Side-chain replacements in a minibinder against a TauD/TfdA family dioxygenase

The target was a TauD/TfdA family dioxygenase from an Anaerolineae bacterium.

Target sequence: MDLLKAIQQNGYVLIKDVGLDNPDHALESAVATFARPISYLGLPLVMDLKPKPGFQPASYAGTGVFDLHTDLSWFEKPPKYIAMFCVMPESAGGGIPLLADGWQAIDALDAADVAYLQTHPITFPPPDHIDYAPLTAPLITQRDEGPFIRFRYDLLDNPSQPVQNFFAAVNDNLIHVDVSPGSMFIFDNDRMLHGRTELKGGLTSDRHFKRLYGEAK

Starting binder sequence: LSSGESRELAEALEQARLFILQIIAKNQRDQLEKLREKLQKIKDRFVDPGSTAGKRLKGKLVHLQFQVRKAQNRFDFRVMKALFQILEDFLRQ

The two are predicted to dock like this:
């Protein structure tokens, strides 16, 4: 399967039955076929995503709902691709990975709302525990291949009506990603919003994913 | 600490622990869950997704549901953080 072609067409690709022998290598090898693996903020290239105490509920290590968002919205150049590997889905059945096609959400908005989101800067702060400058930029930027989207609703202060309408629109057509141990999914962070459902097991949840970022070559 | 001071400390910590448990047991989360359900019923019944007014109403209702979840999560997070801090402070002594 041509991974890049599937991502360009559908916004994402799901690869079942990759196997559990070497998840880090599987992530790096898959992304390297079309992109350059990259890390941010001095963090490991492959991140383990597990619940940890002391994190906000809406976070990579939290246990609450993580609402639909794009990663690193406070960076001028966020990662283009996000690859996720399922080591263990939550046995209790929570923590289901979610995707939404942001281009479909834009198409559902009134033209006045789209114009607002393209032209009015919004302040995108980092999460509380990260010492980094906020970025002020439009939610939507037109690019050659299609709209680029920057969005992290849970961190926005007093979102305007057009921003609220966009949040509702992305939540209208959720994709529940059907993962099992050894599954990998890769998505376009410029186009797709992602999140997850609440962990039913809280801090004792057995949920374990791995994440790798890619930038365009 | 004297044996009397140690006893007073242990009693104070137990009262704080019982208070935390009472906050958890007060079921304030159920009131927020009921509100979330009511907002969903309003959205299901009254939103016309084909109109500008309907899209705006939907945006507002989804935002309110988000705020309810945020309140539910912050309460659980605050209680857990407070409990961990009390236990950590006690263990350092």
């Amino acid at each position: 399967m041509d991974l890049l072609k599937a991502i360009q067409q559908n916004g994402y690709v799901l690869i079942k039955d990759v196997g559990l022998d070497n998840p880090d290598h599987a992530l790096e090898s898959a992304v390297a076929t079309f992109a350059r693996p990259i890390s941010y903020l001095g963090l490991p290239l492959v991140m383990d995503l597990k619940p940890k105490p002391g994190f906000q509920p809406a976070s990579y290590a939290g246990t609450g709902v993580f609402d639909l968002h794009t990663d690193l919205s406070w960076f001028e150049k966020p990662p283009k691709y996000i690859a996720m590997f399922c080591v263990m889905p939550e046995s209790a059945g929570g923590g289901i990975p979610l995707l939404a096609d942001g281009w479909q959400a834009i198409d559902a908005l009134d033209a006045a709302d789209v114009a607002y989101l393209q032209t009015h800067p919004i302040t995108f702060p980092p999460p509380d525990h990260i010492d980094y400058a906020p970025l002020t930029a439009p939610l939507i930027t037109q690019r050659d291949e299609g709209p680029f989207i920057r969005f992290r609703y849970d961190l926005l202060d007093n979102p305007s009506q057009p921003v609220q309408n966009f949040f509702a629109a992305v939540n209208d057509n959720l994709i529940h990603v059907d993962v099992s141990p050894g599954s990998m999914f890769i998505f376009d962070n410029d186009r797709m919003l992602h999140g997850r459902t609440e962990l039913k097991g809280g801090l004792t949840s057995d949920r374990h994913f791995k994440r790798l970022y890619g930038e365009a070559k | 600490l004297s044996s009397g001071e140690s006893r007073e400390l242990a009693e104070a910590l137990e009262q704080a622990r019982l208070f935390i448990l009472q906050i958890i047991a007060k079921n304030q989360r159920d009131q927020l869950e009921k509100l979330r359900e009511k907002l969903q019923k309003i959205k299901d019944r009254f939103v016309d997704p084909g109109s500008t007014a309907g899209k705006r109403l939907k945006g507002k209702l989804v935002h309110l549901q988000f705020q309810v979840r945020k309140a539910q999560n912050r309460f659980d997070f605050r209680v857990m953080k407070a409990l961990f801090q009390i236990l950590e402070d006690f263990l350092r002594q």

All structures and outcomes here were computed rather than measured, with each effect judged by scoring a predicted interface.

1. The first candidate combined V62→N, H63→F, R69→E and F77→L. On the binder's third helix, V62 had rested against target F167 and A168, H63 had hydrogen-bonded to target Y153, and R69 had paired with target D67, while F77, on helix 4, had no lasting partner. The candidate was far inferior to the starting design by the score. No reliable pose emerged, so the cause was uncertain, but a polar group on a hydrophobic patch, a lost hydrogen bond and an acid facing D67 could all have contributed.

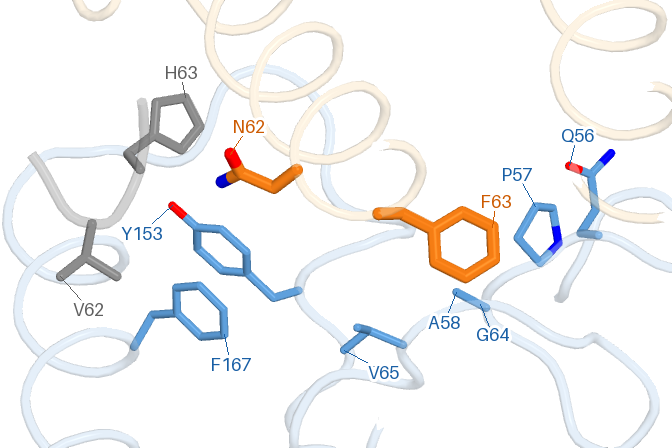
H63→F and V62→N laid onto the earlier pose near target V65, Y153 and F167, with old side chains gray, new ones orange and target residues blue. Here and below, any dashes link polar atoms that lie close in one sampled model; some don't hold up in repeat predictions, and the text doesn't count them.

2. T52→S trimmed a methyl group from a binder threonine that hydrogen-bonded to target D110. In silico, this made no real difference. Serine kept the bond, suggesting that the hydroxyl was the useful part, and the starting design remained the current lead.

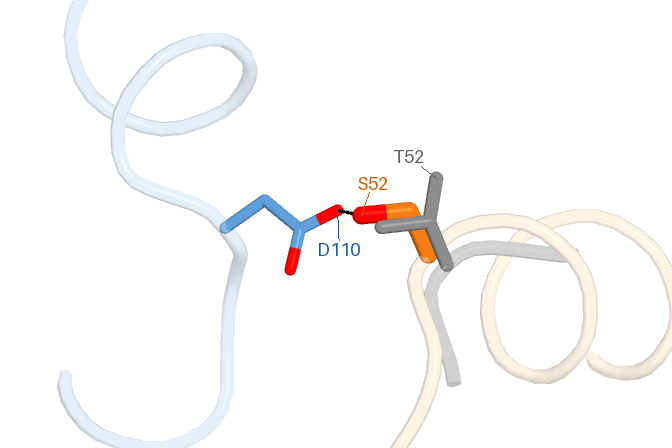
T52→S beside target D110.

3. F66→M replaced a binder ring that lay against target D67, Y153, D154 and F167. The candidate scored level with the current lead and was not kept. Methionine reached the same residues, so a flexible hydrophobic chain could apparently stand in for the aromatic one.

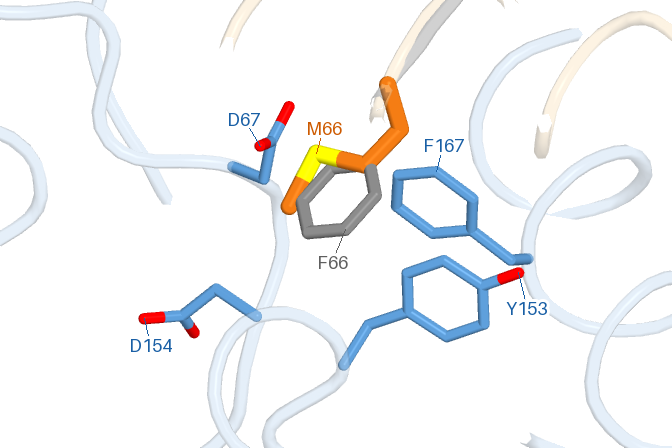
F66→M among target D67, Y153, D154 and F167.

4. Next came R56→H, F66→S, R69→I and F77→Y. Binder R56 had leaned on target Q161 and bonded to it through the backbone, F66 had covered the patch around target Y153, R69 had met target V65 and D67, and F77 had been free of the target. Performance in silico was essentially unchanged, and the current lead stayed. H56 added a hydrogen bond to Q161, S66 touched only target F167, and I69 kept V65 without the salt bridge. Either the ring and the bridge mattered little, or gains elsewhere offset their loss.

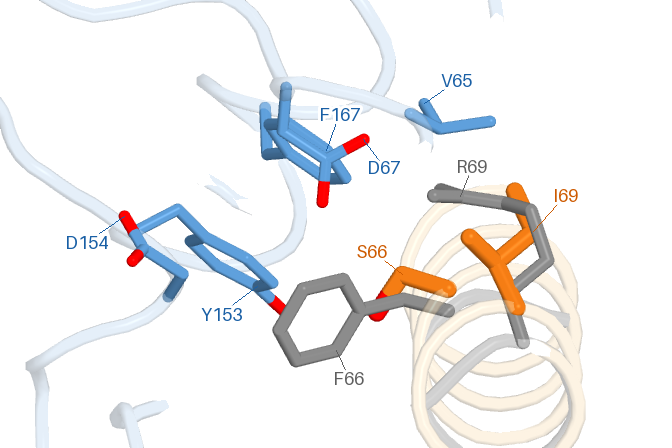
F66→S and R69→I with target V65, D67, Y153, D154 and F167.

5. R56→Q altered the same binder neighbor of target Q161, accompanied by F77→Y outside the interface. By the score, this candidate tied with the current lead and did not displace it. Q56 retained the backbone bond and added hydrogen bonds to target Q161 and N165. Such bonds may have gained little because they replaced comparable ones to water.

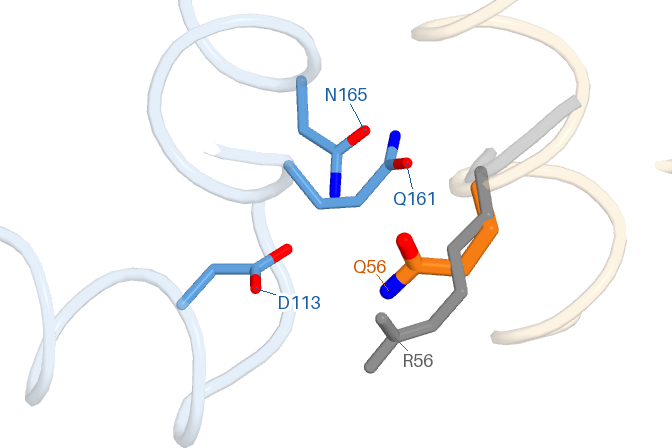
R56→Q near target D113, Q161 and N165.

6. This candidate carried R56→N, K58→R, N73→D and F84→A. In the binder, R56 had engaged target Q161, K58 had lain on target A168 and paired with D172, N73 had touched target P57, and F84 had made no persistent contact. It outperformed the starting design in silico and became the current lead, carrying all four replacements forward. N56 added a hydrogen bond to target N165, R58 kept lysine's contacts while also packing against D172, and D73 stayed on P57. A better fit along that target helix was plausible, but no single replacement could be credited.

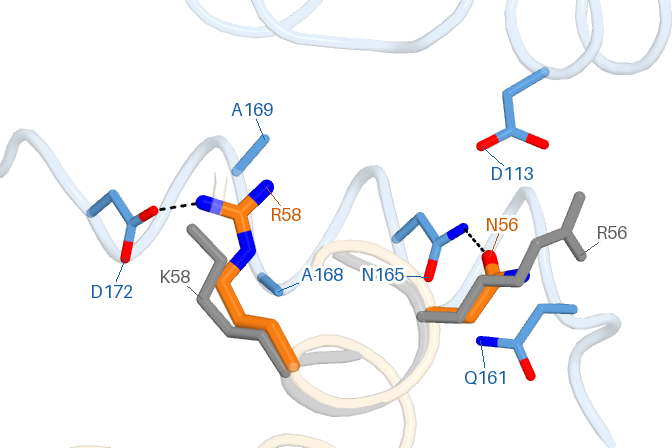
R56→N and K58→R facing target Q161, N165, A168 and D172.

7. F90→W enlarged an aromatic residue on binder helix 4 that had no stable contact with the target. The result was superior by the score, and W90 joined the current lead. Tryptophan did not settle against the target either, so the contacts left the gain unexplained. An effect on the binder's own packing was one possibility.

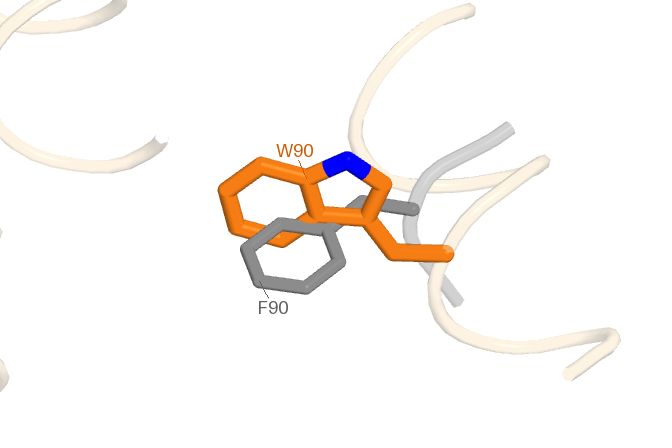
F90→W, with no target residue close enough to be drawn.

8. K55→G, R58→K, K60→V and R69→I were made together. Binder K55 had hydrogen-bonded to the backbone of target A108 and formed a salt bridge with D110, while R58, K60 and R69 had engaged target D172, Q161 and D67, respectively. The candidate underperformed heavily in silico. G55 and V60 only grazed the target and I69 lost steady contact, although K58 held D172 and binder K70 picked up D67. Since I69 had been tolerated in candidate 4, suspicion fell more on the lysines lost at 55 and 60, especially as glycine also tends to weaken a helix.

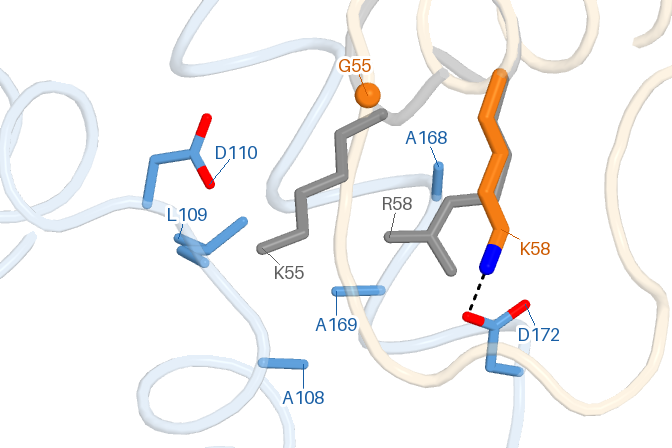
R58→K and K55→G with target A108, D110, A168 and D172.

9. G59→W and K60→L changed adjacent binder residues. G59 had sat just within reach of target Q161, Q164, N165 and A168, and K60 had lain along Q161. By the score, the pair was greatly inferior to the current lead, and the binder could not be placed with confidence. Tryptophan probably found no room where the helices approached so closely, though the leucine's share was unknown.

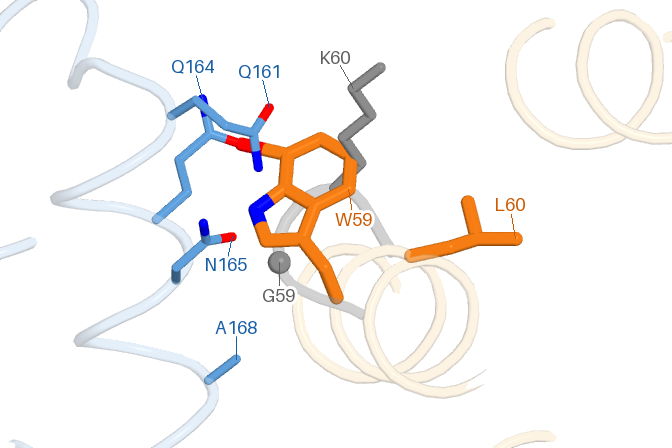
G59→W and K60→L opposite target Q161, Q164, N165 and A168.

10. A53→E put an acid on binder helix 3, at an alanine with no regular target partner. It underperformed the current lead in silico by a wide margin. E53 found no partner either, and binder R58 lost its packing against target A168. That small change hardly explained so large a drop, though the longer, charged side chain may have disturbed how the helix sat.

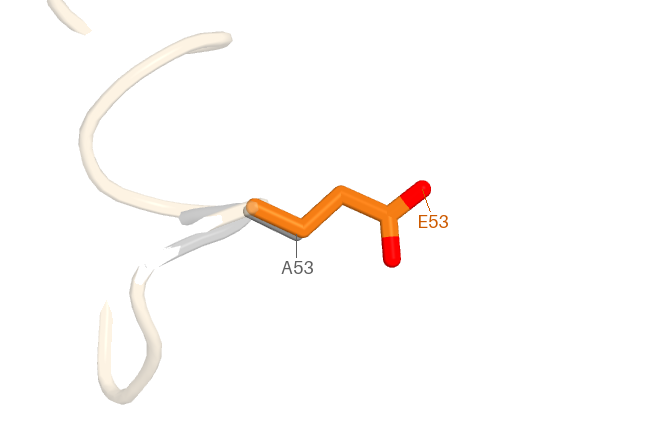
A53→E, with no target residue near enough to be shown.

11. R69→K and D73→E each preserved a charge. Binder R69 had touched target V65 and paired with D67, and D73 had rested on target P57. The score hardly moved, and neither replacement was adopted. K69 and E73 kept the packing but the salt bridge disappeared, again suggesting that it was dispensable.

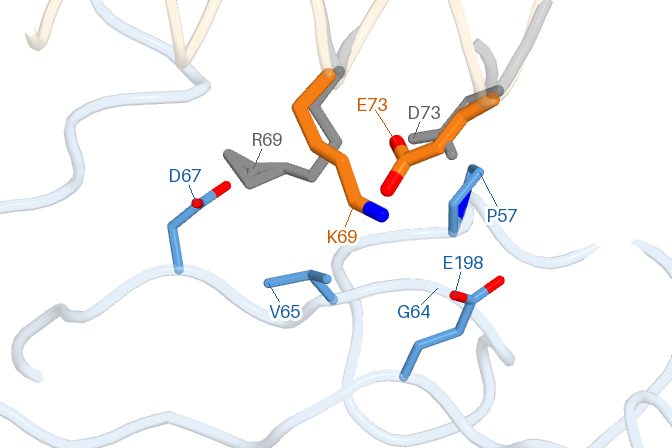
R69→K and D73→E near target P57, V65 and D67.

12. R29→P changed a residue on binder helix 2 with no sustained target contact, while K60→R changed the lysine lying against target Q161. This candidate proved superior by the score and became the current lead. R60 now hydrogen-bonded to Q161, whereas P29 stayed out of the interface. Arginine's guanidinium group suits an amide oxygen and offered the more visible explanation, but proline could also have acted through the fold.

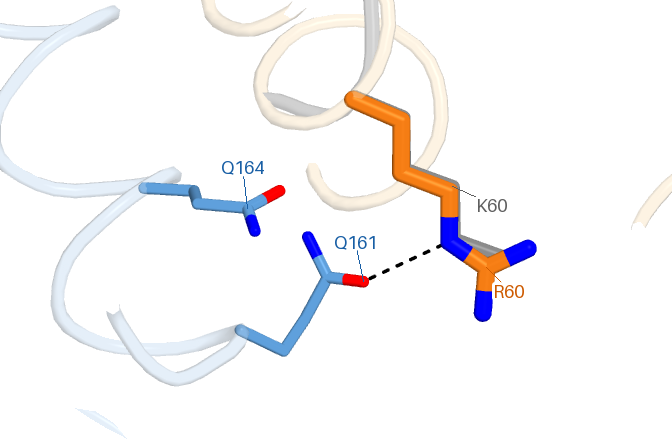
K60→R beside target Q161 and Q164.

13. R58→K restored the original binder lysine where arginine had met target A168 and D172. The two versions performed alike in silico, and R58 was retained. Lysine made the same packing contact and salt bridge, so either long, positive side chain seemed sufficient. Arginine alone was therefore an unlikely source of the gain in candidate 6.

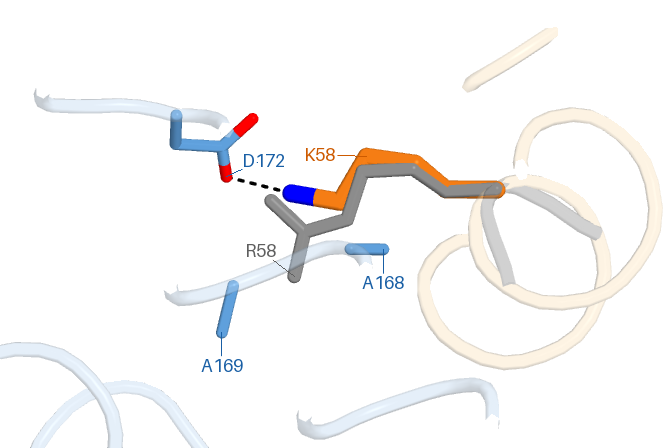
R58→K with target A168, A169 and D172.

14. V62→W was paired with R69→V. Binder V62 had sat against target F167 and A168, and R69 against target V65 and D67. The candidate was inferior to the current lead by the score. W62 kept valine's partners and extended to target N171, while V69 touched only V65. Because losing the salt bridge had been tolerated before, excess bulk at 62 seemed the likelier cause, although valine's weak helix preference at 69 could also have mattered.

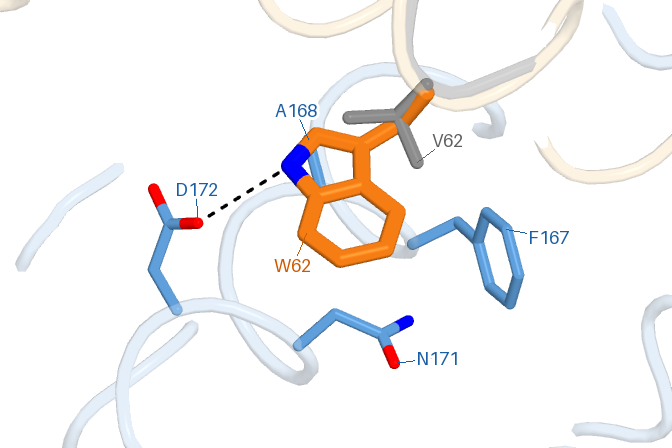
V62→W beside target F167, A168, N171 and D172.

15. G59→N gave a side chain to the binder glycine that skimmed the target helix from Q161 to A168. In silico, it severely underperformed the current lead. N59 hydrogen-bonded to target N165 and packed against N165 and A168, but binder T52 and K55 lost their bonds to target D110, and K55 also released A108. The added bulk appeared to lever that end of the helix away, trading valuable contacts for lesser ones.

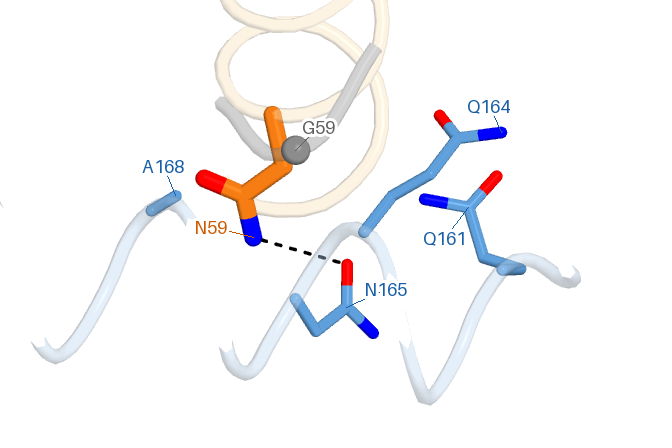
G59→N facing target Q161, Q164, N165 and A168.

16. K55→L and R58→E replaced the binder's positive partners for target D110 and D172, respectively. The score put this candidate far below the current lead, and no dependable pose was obtained. Leucine could not reproduce lysine's polar bonds, and glutamate would have faced another acid, so poor charge matching was the likely reason, though the two effects were not separated.

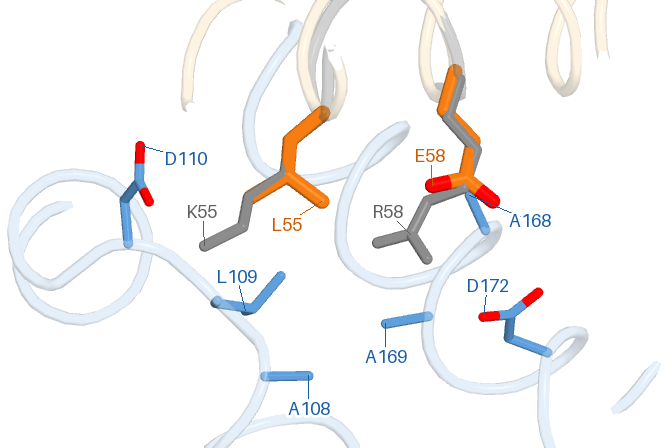
K55→L and R58→E laid onto the earlier pose near target A108, D110, A168 and D172.

The best design overall was candidate 12, which carried R29→P, R56→N, K58→R, K60→R, N73→D, F84→A and F90→W. It was far superior to the starting design by the score, and its interface was predicted with confidence.

Final binder sequence: LSSGESRELAEALEQARLFILQIIAKNQPDQLEKLREKLQKIKDRFVDPGSTAGKNLRGRLVHLQFQVRKAQDRFDFRVMKALAQILEDWLRQ

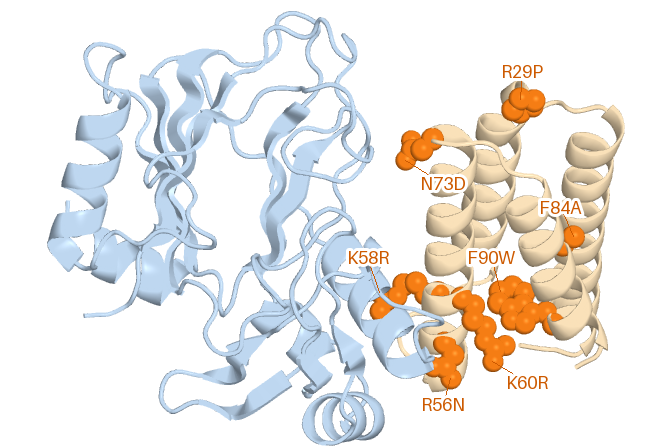
The final complex, with the target pale blue, the binder pale orange and side chains that differ from the start as orange spheres.

For this target, the predictions favored an interface carried by binder helix 3. Its early turns called for a hydroxyl at 52 and lysine at 55 against the target's A108 to D110 segment, and lysine or arginine at 58 against target D172. Polar N56 and R60 suited the target amides Q161 and N165, although both arrived with other replacements. Glycine was preferred at 59, apparently to let the helices lie close, and alanine was preferred to glutamate at 53.

Farther along, the favored design kept a compact hydrophobic valine at 62 against target F167 and A168, and histidine at 63 against target Y153, though neither was varied alone. Positions 66, 69 and 73 were more permissive, accepting methionine, lysine and glutamate, respectively. Tryptophan at 90 helped without any steady target contact.

The predictions argued against adding bulk at 59 and probably 62, placing an acid at 53, or stripping the positive charges around 55 to 60. An extra hydrogen bond did not by itself improve predicted binding, least of all when the contacts with target A108 and D110 were lost in exchange.